The target is a BIG2 domain-containing protein from a Marinimicrobia bacterium; the sequence shown may be just one domain of it. The site is mostly loops, with a little adjoining strand, and the binder is a 124-residue nanobody.

Target sequence: MKYLKIYLYLPFLLSSLFLSCEDKNASYIQVPSSIVITPVNSILKPNESIQLYSLVIDKNNSKIDEPEVVWSSTNELVASVNQKGLVTTKSKGSVTIIATVGTIQGMAEIVVSTTRRRVLSEMFTSST

Starting nanobody: QVQLVESGGGLVQAGDSLRLACAASGITFSSYAMGWFRQAPGKEREYIARIYAITGKTYYADSVKGRYTISRDNAKNTAYLQMNSLKPEDTANYYCAASDRYVNLRTEEEYDYWGQGTQVTVSS

A model of the two together, with the target as the first chain:
Amino acid sequence: MKYLKIYLYLPFLLSSLFLSCEDKNASYIQVPSSIVITPVNSILKPNESIQLYSLVIDKNNSKIDEPEVVWSSTNELVASVNQKGLVTTKSKGSVTIIATVGTIQGMAEIVVSTTRRRVLSEMFTSST
Amino acid sequence: QVQLVESGGGLVQAGDSLRLACAASGITFSSYAMGWFRQAPGKEREYIARIYAITGKTYYADSVKGRYTISRDNAKNTAYLQMNSLKPEDTANYYCAASDRYVNLRTEEEYDYWGQGTQVTVSS
Repeated sequence: MKYLKIYLYLPFLLSSLFLSCEDKNASYIQVPSSIVITPVNSILKPNESIQLYSLVIDKNNSKIDEPEVVWSSTNELVASVNQKGLVTTKSKGSVTIIATVGTIQGMAEIVVSTTRRRVLSEMFTSST
Repeated sequence: QVQLVESGGGLVQAGDSLRLACAASGITFSSYAMGWFRQAPGKEREYIARIYAITGKTYYADSVKGRYTISRDNAKNTAYLQMNSLKPEDTANYYCAASDRYVNLRTEEEYDYWGQGTQVTVSS
């Protein structure tokens, strides 16, 4: 029965070797799998800026350094983004900022508000 | 049918500047990242610089950073390598290469098309 168990694993070994052969020349080539944007949610006033950072992960869960990241905004009237990921806000509303590497995308949300919450400041000042 | 043709190589003195050009044909040039490599006698081919297609972002090997500038002119289907403050150790055969990839581009395997090279010799 020992040899029967060994034969049952052979298809997996051949399949793994076949997949390795198909990827053998691509072992040093990273393939983008996901993009994480930081911060993923931001609340700003009009005419403010925030720098977004992208983290591009390959199919082996390794970081990709120096990818070609293309930045875009779903609504340039609310906020724009440059090719370095710097967002500049314009008018009240919500917008999605997209980082793209080939066909892979990551997203961040920007809310542009004319009023900011004053949680900590009001707690201390109103006690008097 | 795809051709990359380097030009601008030659013999120069240490401290001189030189500009290499890489003329491309048979590809949609504006869709390709371009890279430069060099190979000194008895050594492996060394990555020097690359320029991405869409963003135009540039990156350099530490050995040439601050001395070399990669650029591209999509209207002329040409990439350039400006080499300043040349040293005898910059003596090599210089190759341009093209890739449609979006990441890394520091290794030979990441480039699909290659030129034949242009010789740069820097005398002391």

Nothing here was measured: all structures and effects on binding are a model's predictions. Numbering runs sequentially along each chain, not by an antibody scheme.

The site includes target Tyr28 to Gln30, Pro32, Ile64 to Val70, Val101 and Gly102, approached by the nanobody's CDR2 and CDR3 loops. Each step makes one mutation in the incumbent, the best nanobody so far.

What does Y102F, in CDR3, do to the starting design?

Prediction: The two come out about level. Like Tyr102, the phenylalanine rests against target Gly102 and makes a backbone-to-backbone hydrogen bond with target Glu68. The hydroxyl seems dispensable, and the incumbent stays.

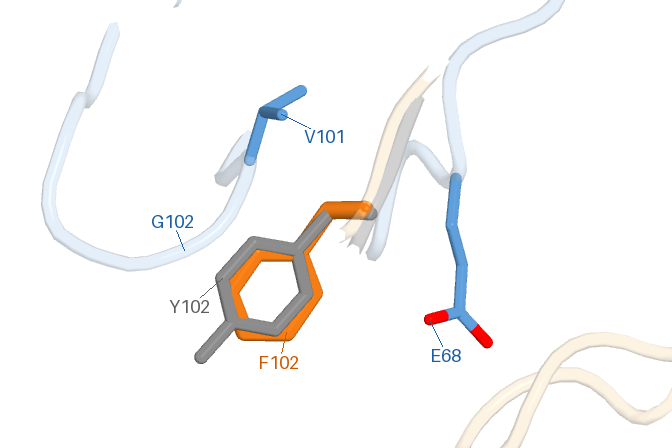
Y102F beside target Glu68, Val101 and Gly102, with the old side chain gray, the new one orange and target residues blue. Dashes in these pictures mark polar contacts in a single prediction; the description keeps to bonds found in a majority of the models.

How does R50F fare in CDR2?

Prediction: It makes little difference and is not kept. Arg50 forms a salt bridge with target Glu66 and hydrogen-bonds to its backbone, whereas phenylalanine only grazes it. Binder Arg101 also loses target Ile29, but binder Arg106 settles against Glu66, which may compensate.

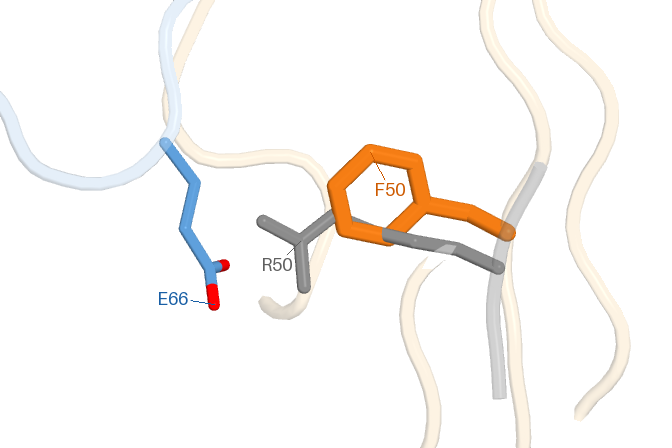
R50F with target Glu66.

What follows from R101I in CDR3?

Prediction: This is roughly a tie, so Arg101 remains. The arginine lies against target Ile29, which the shorter isoleucine hardly reaches. Meanwhile, binder Asn104 gains a backbone hydrogen bond with target Glu66.

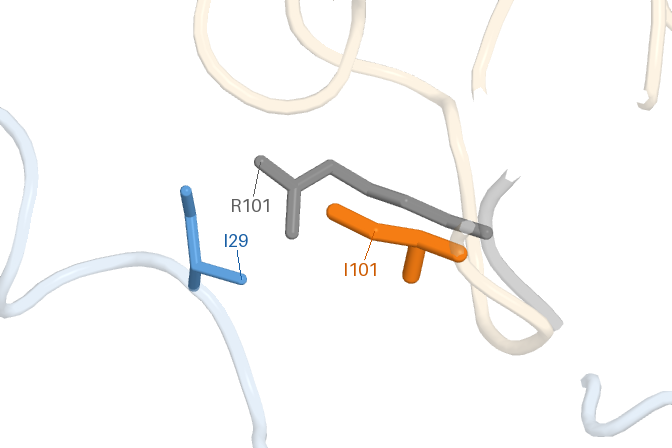
R101I with target Ile29.

And Y59M, in CDR2?

Prediction: It comes out ahead and becomes the incumbent. Both side chains lean on target Glu66, but with methionine, binder Asn104 gains hydrogen bonding to the Glu66 backbone while binder Arg106 loses its salt bridge there. The flexible methionine may let that target loop seat better.

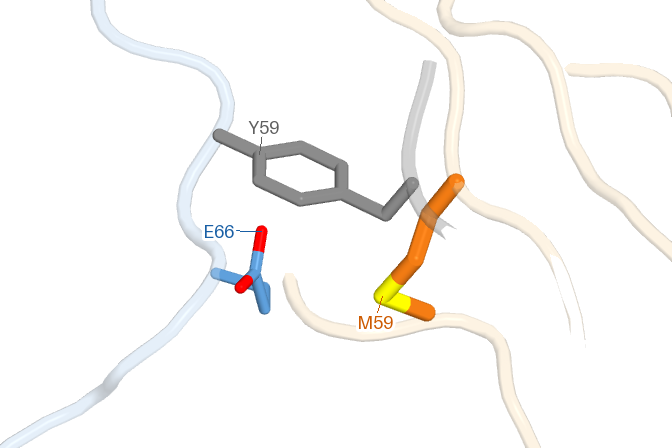
Y59M next to target Glu66.

With Met59 in place, what does D112T do in CDR3?

Prediction: The design holds level, and the mutation is dropped. In the incumbent, Asp112 touches target Lys2 and forms a salt bridge with it; threonine makes no lasting contact. This pairing outside the main site appears to add little.

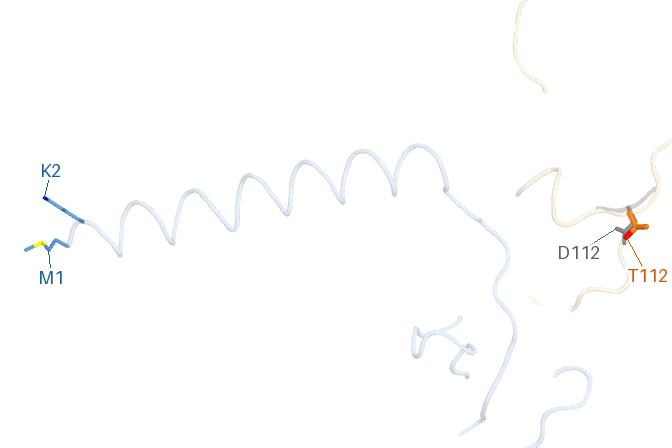
D112T near target Met1 and Lys2.

How does I54T compare in CDR2?

Prediction: Neither version pulls ahead, so Ile54 stays. Threonine keeps the backbone hydrogen bond to target Glu68 and the contact with target Val70, giving up only the packing against Glu68. A smaller branched side chain seems sufficient.

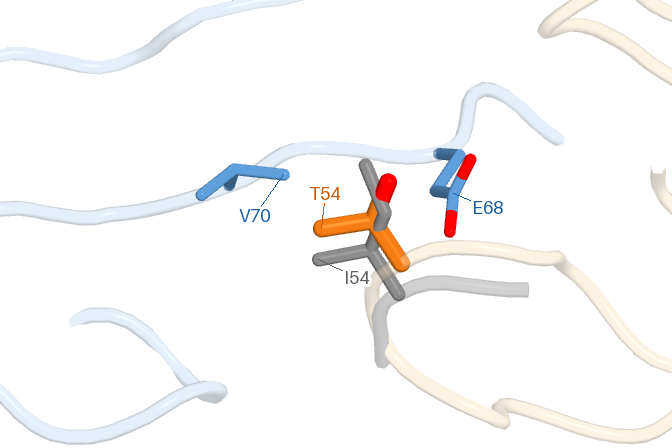
I54T with target Glu68 and Val70.

What happens with Y102L in CDR3?

Prediction: Leucine falls behind and is discarded. The backbone bond with target Glu68 survives, but the side chain trades target Gly102 for target Val101, and binder Glu109 picks up target Ile29. A ring may fit against the glycine better than a branched chain does.

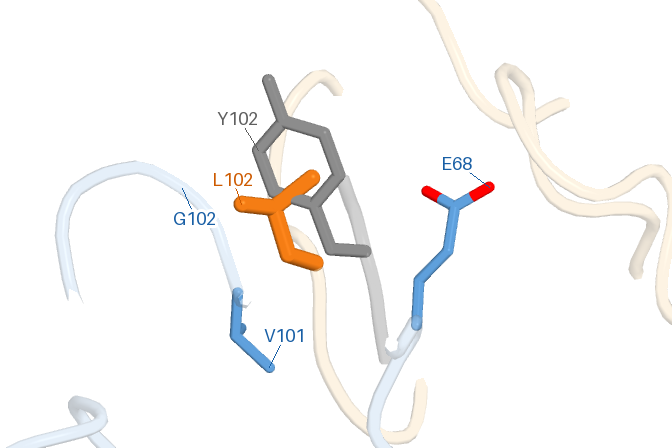
Y102L among target Glu68, Val101 and Gly102.

Where does A53M, in CDR2, leave the design?

Prediction: Far behind the incumbent, which stands. Ala53 hydrogen-bonds through its backbone to target Glu68, and with methionine the model finds no convincing way to dock the nanobody. The longer side chain may crowd a loop that must lie close to Glu68.

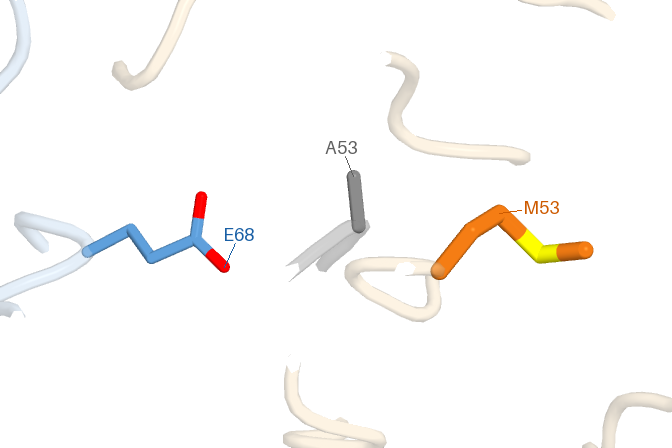
A53M, laid onto the incumbent's pose, with target Glu68.

What is the effect of Y52N, also in CDR2?

Prediction: The variant trails by a wide margin and is rejected. Tyr52 lies across target Pro67 and Glu68 and hydrogen-bonds to the backbone of target Glu66. With asparagine no reliable complex emerges, perhaps because a small amide cannot replace the ring's broad surface.

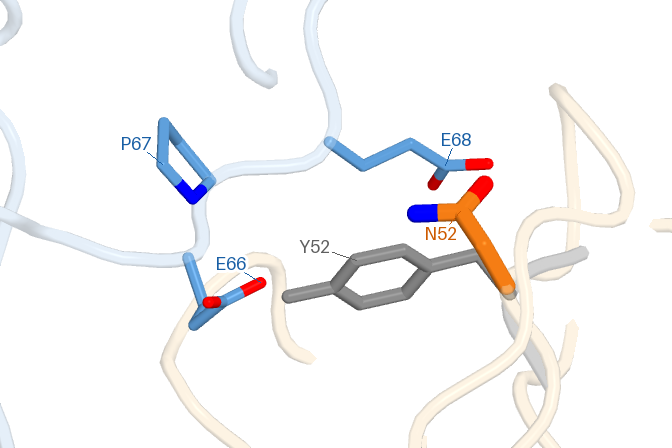
Y52N, placed on the incumbent's pose, with target Glu66, Pro67 and Glu68.

How does T55S turn out in CDR2?

Prediction: It comes out behind, so Thr55 is retained. Serine preserves the packing and the backbone and side-chain hydrogen bonds to target Glu68, but neighbouring binder Ile54 stops resting on that residue. I54T lost the same contact harmlessly, so the contacts do not explain the drop; threonine's methyl may steady the loop.

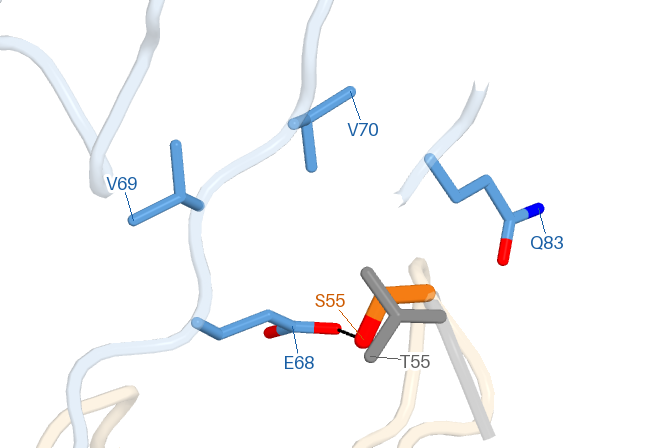
T55S with target Glu68, Val69, Val70 and Gln83.

What about Y52H in CDR2?

Prediction: Histidine lands far behind, and the incumbent is unchanged. Tyrosine's contacts with target Glu66, Pro67 and Glu68 give way to a complex the model cannot place with confidence. A smaller, more polar ring is apparently no substitute.

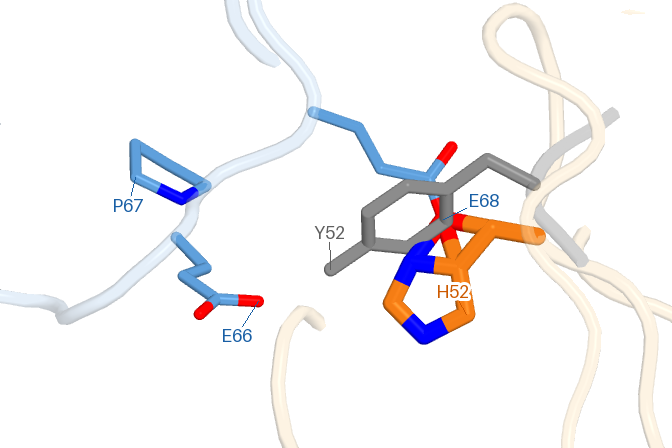
Y52H with target Glu66, Pro67 and Glu68.

What does N104G do in CDR3?

Prediction: It finishes behind and is set aside. Asn104 hydrogen-bonds to target Gln30 and the backbone of target Glu66, while glycine holds neither. Binder Val103 loses target Pro67, and binder Arg50 swaps its Glu66 salt bridge for a bond to the backbone. A new hydrogen bond from binder Lys57 to the backbone of target Gln83 does not appear to make up the loss.

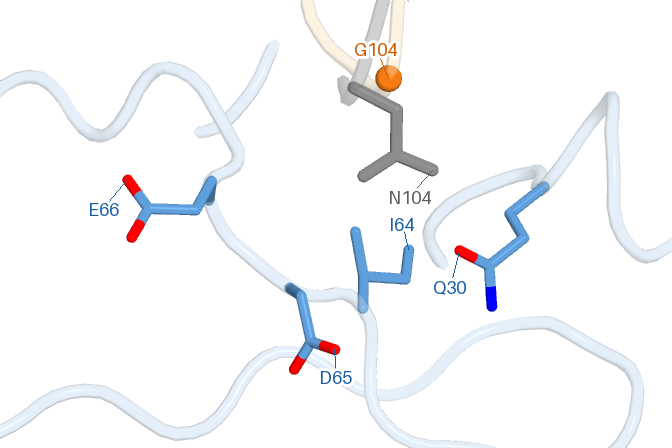
N104G with target Gln30, Ile64, Asp65 and Glu66.

How does D112S compare in CDR3?

Prediction: It runs about even with the incumbent and is not adopted. Serine, like threonine, lets go of target Lys2, again suggesting that this salt bridge is optional.

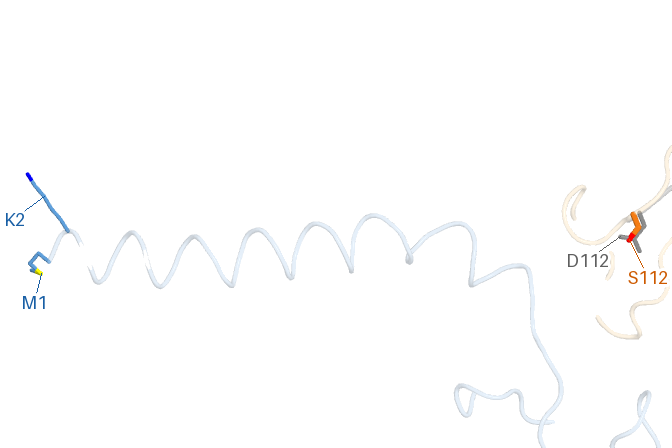
D112S near target Met1 and Lys2.

And D100T, in the same loop?

Prediction: Little changes, and Asp100 stays. This aspartate also forms a salt bridge with target Lys2, whereas threonine has no persistent partner. Either aspartate seems replaceable on its own.

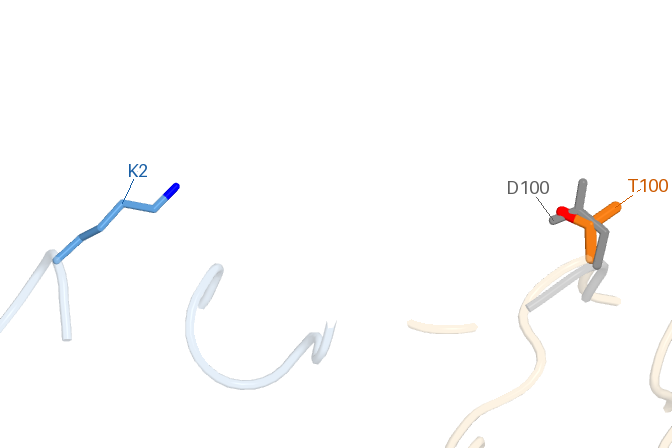
D100T near target Lys2.

What comes of Y52F in CDR2?

Prediction: Phenylalanine moves ahead and joins Met59 in the new incumbent. It gives up the hydrogen bond to the target Glu66 backbone but still covers target Pro67 and Glu68. Together with the asparagine and histidine results, this suggests that the large hydrophobic ring is what counts. The hydroxyl's bond may not repay the cost of shedding water.

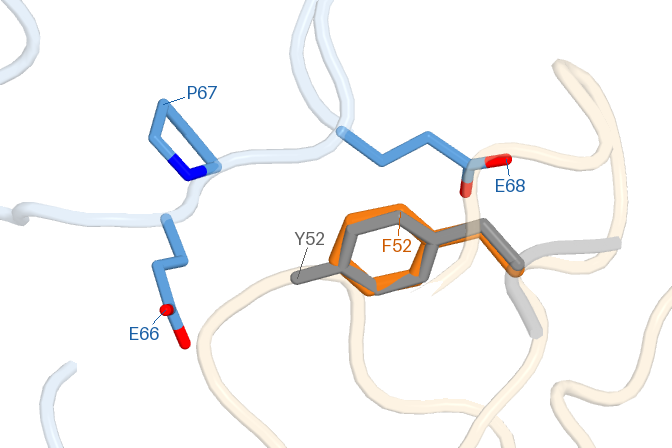
Y52F against target Glu66, Pro67 and Glu68.

How does R50N fare in CDR2?

Prediction: It drops far behind, so Arg50 is kept. The arginine forms a salt bridge with target Glu66, and asparagine yields no dependable binding arrangement. Since phenylalanine was tolerated, charge alone is an unlikely explanation. Bulk may matter, although that test used an earlier incumbent.

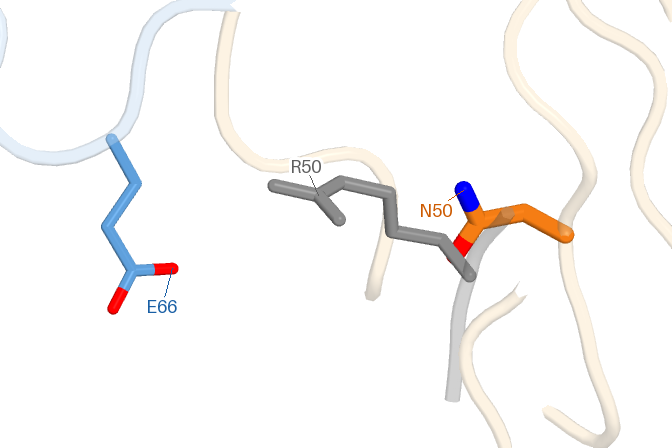
R50N with target Glu66.

What does Y102P bring to CDR3?

Prediction: Proline comes out ahead and is carried forward. It keeps the backbone bond with target Glu68 and touches both target Val101 and Gly102, where tyrosine reached only Gly102 and leucine only Val101. Its ring also restricts the backbone, which may hold CDR3 in a suitable shape.

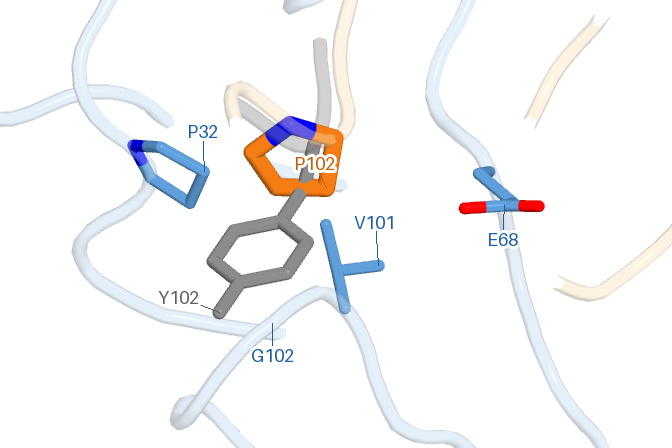
Y102P among target Pro32, Glu68, Val101 and Gly102.

What does N104G do in CDR3 with Phe52 and Pro102 present?

Prediction: Once more it ends up behind, and Asn104 stays. The hydrogen bonds to target Gln30 and Glu66 vanish, as does binder Arg50's salt bridge with Glu66. The repeat suggests that asparagine helps organize this part of the interface.

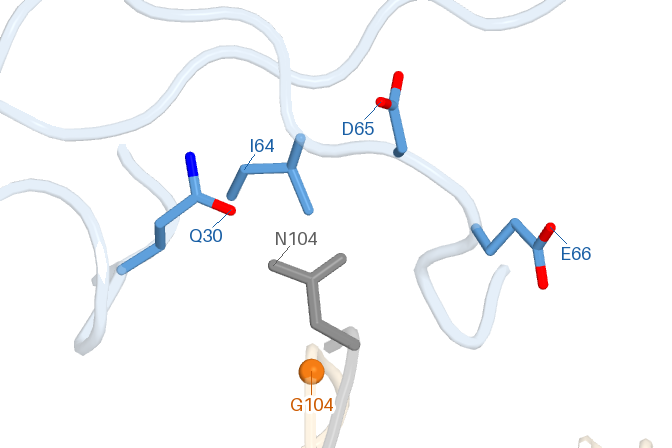
N104G beside target Gln30, Ile64, Asp65 and Glu66.

The best design overall carries Y52F, Y59M and Y102P. It comes out far ahead of the start in the prediction, with a confidently modelled interface.

Final nanobody: QVQLVESGGGLVQAGDSLRLACAASGITFSSYAMGWFRQAPGKEREYIARIFAITGKTMYADSVKGRYTISRDNAKNTAYLQMNSLKPEDTANYYCAASDRPVNLRTEEEYDYWGQGTQVTVSS

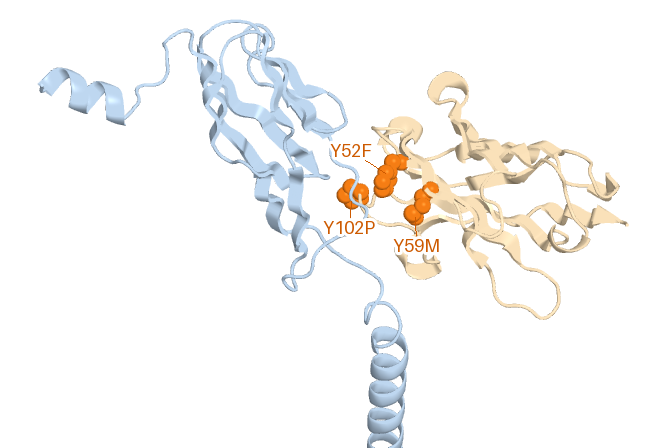
The whole final complex, with the target pale blue, the binder pale orange and side chains that differ from the start as orange spheres.

The predictions favor a binder that grips target Glu66, Pro67 and Glu68 from both loops. In CDR2, they favor a large hydrophobic ring, Phe52, over Pro67 and Glu68, followed by a small Ala53, isoleucine or threonine at 54, and Thr55, with these last three offering backbone hydrogen bonds to Glu68. Beside Glu66 they favor a flexible Met59 and a bulky residue at 50, where arginine adds a salt bridge.

In CDR3, they favor Pro102 against target Val101 and Gly102, and Asn104 linking target Gln30 to the Glu66 backbone. Binder Val103 covers target Pro32, Ile64 and Pro67, Arg106 again pairs with Glu66, and Thr107 touches target Tyr28, though none of these positions was varied. Binder positions 100, 101 and 112 tolerate the changes tried.

The predictions argue most strongly against asparagine or histidine at binder position 52, methionine at 53 and asparagine at 50, and also against serine at 55, leucine at 102 and glycine at 104.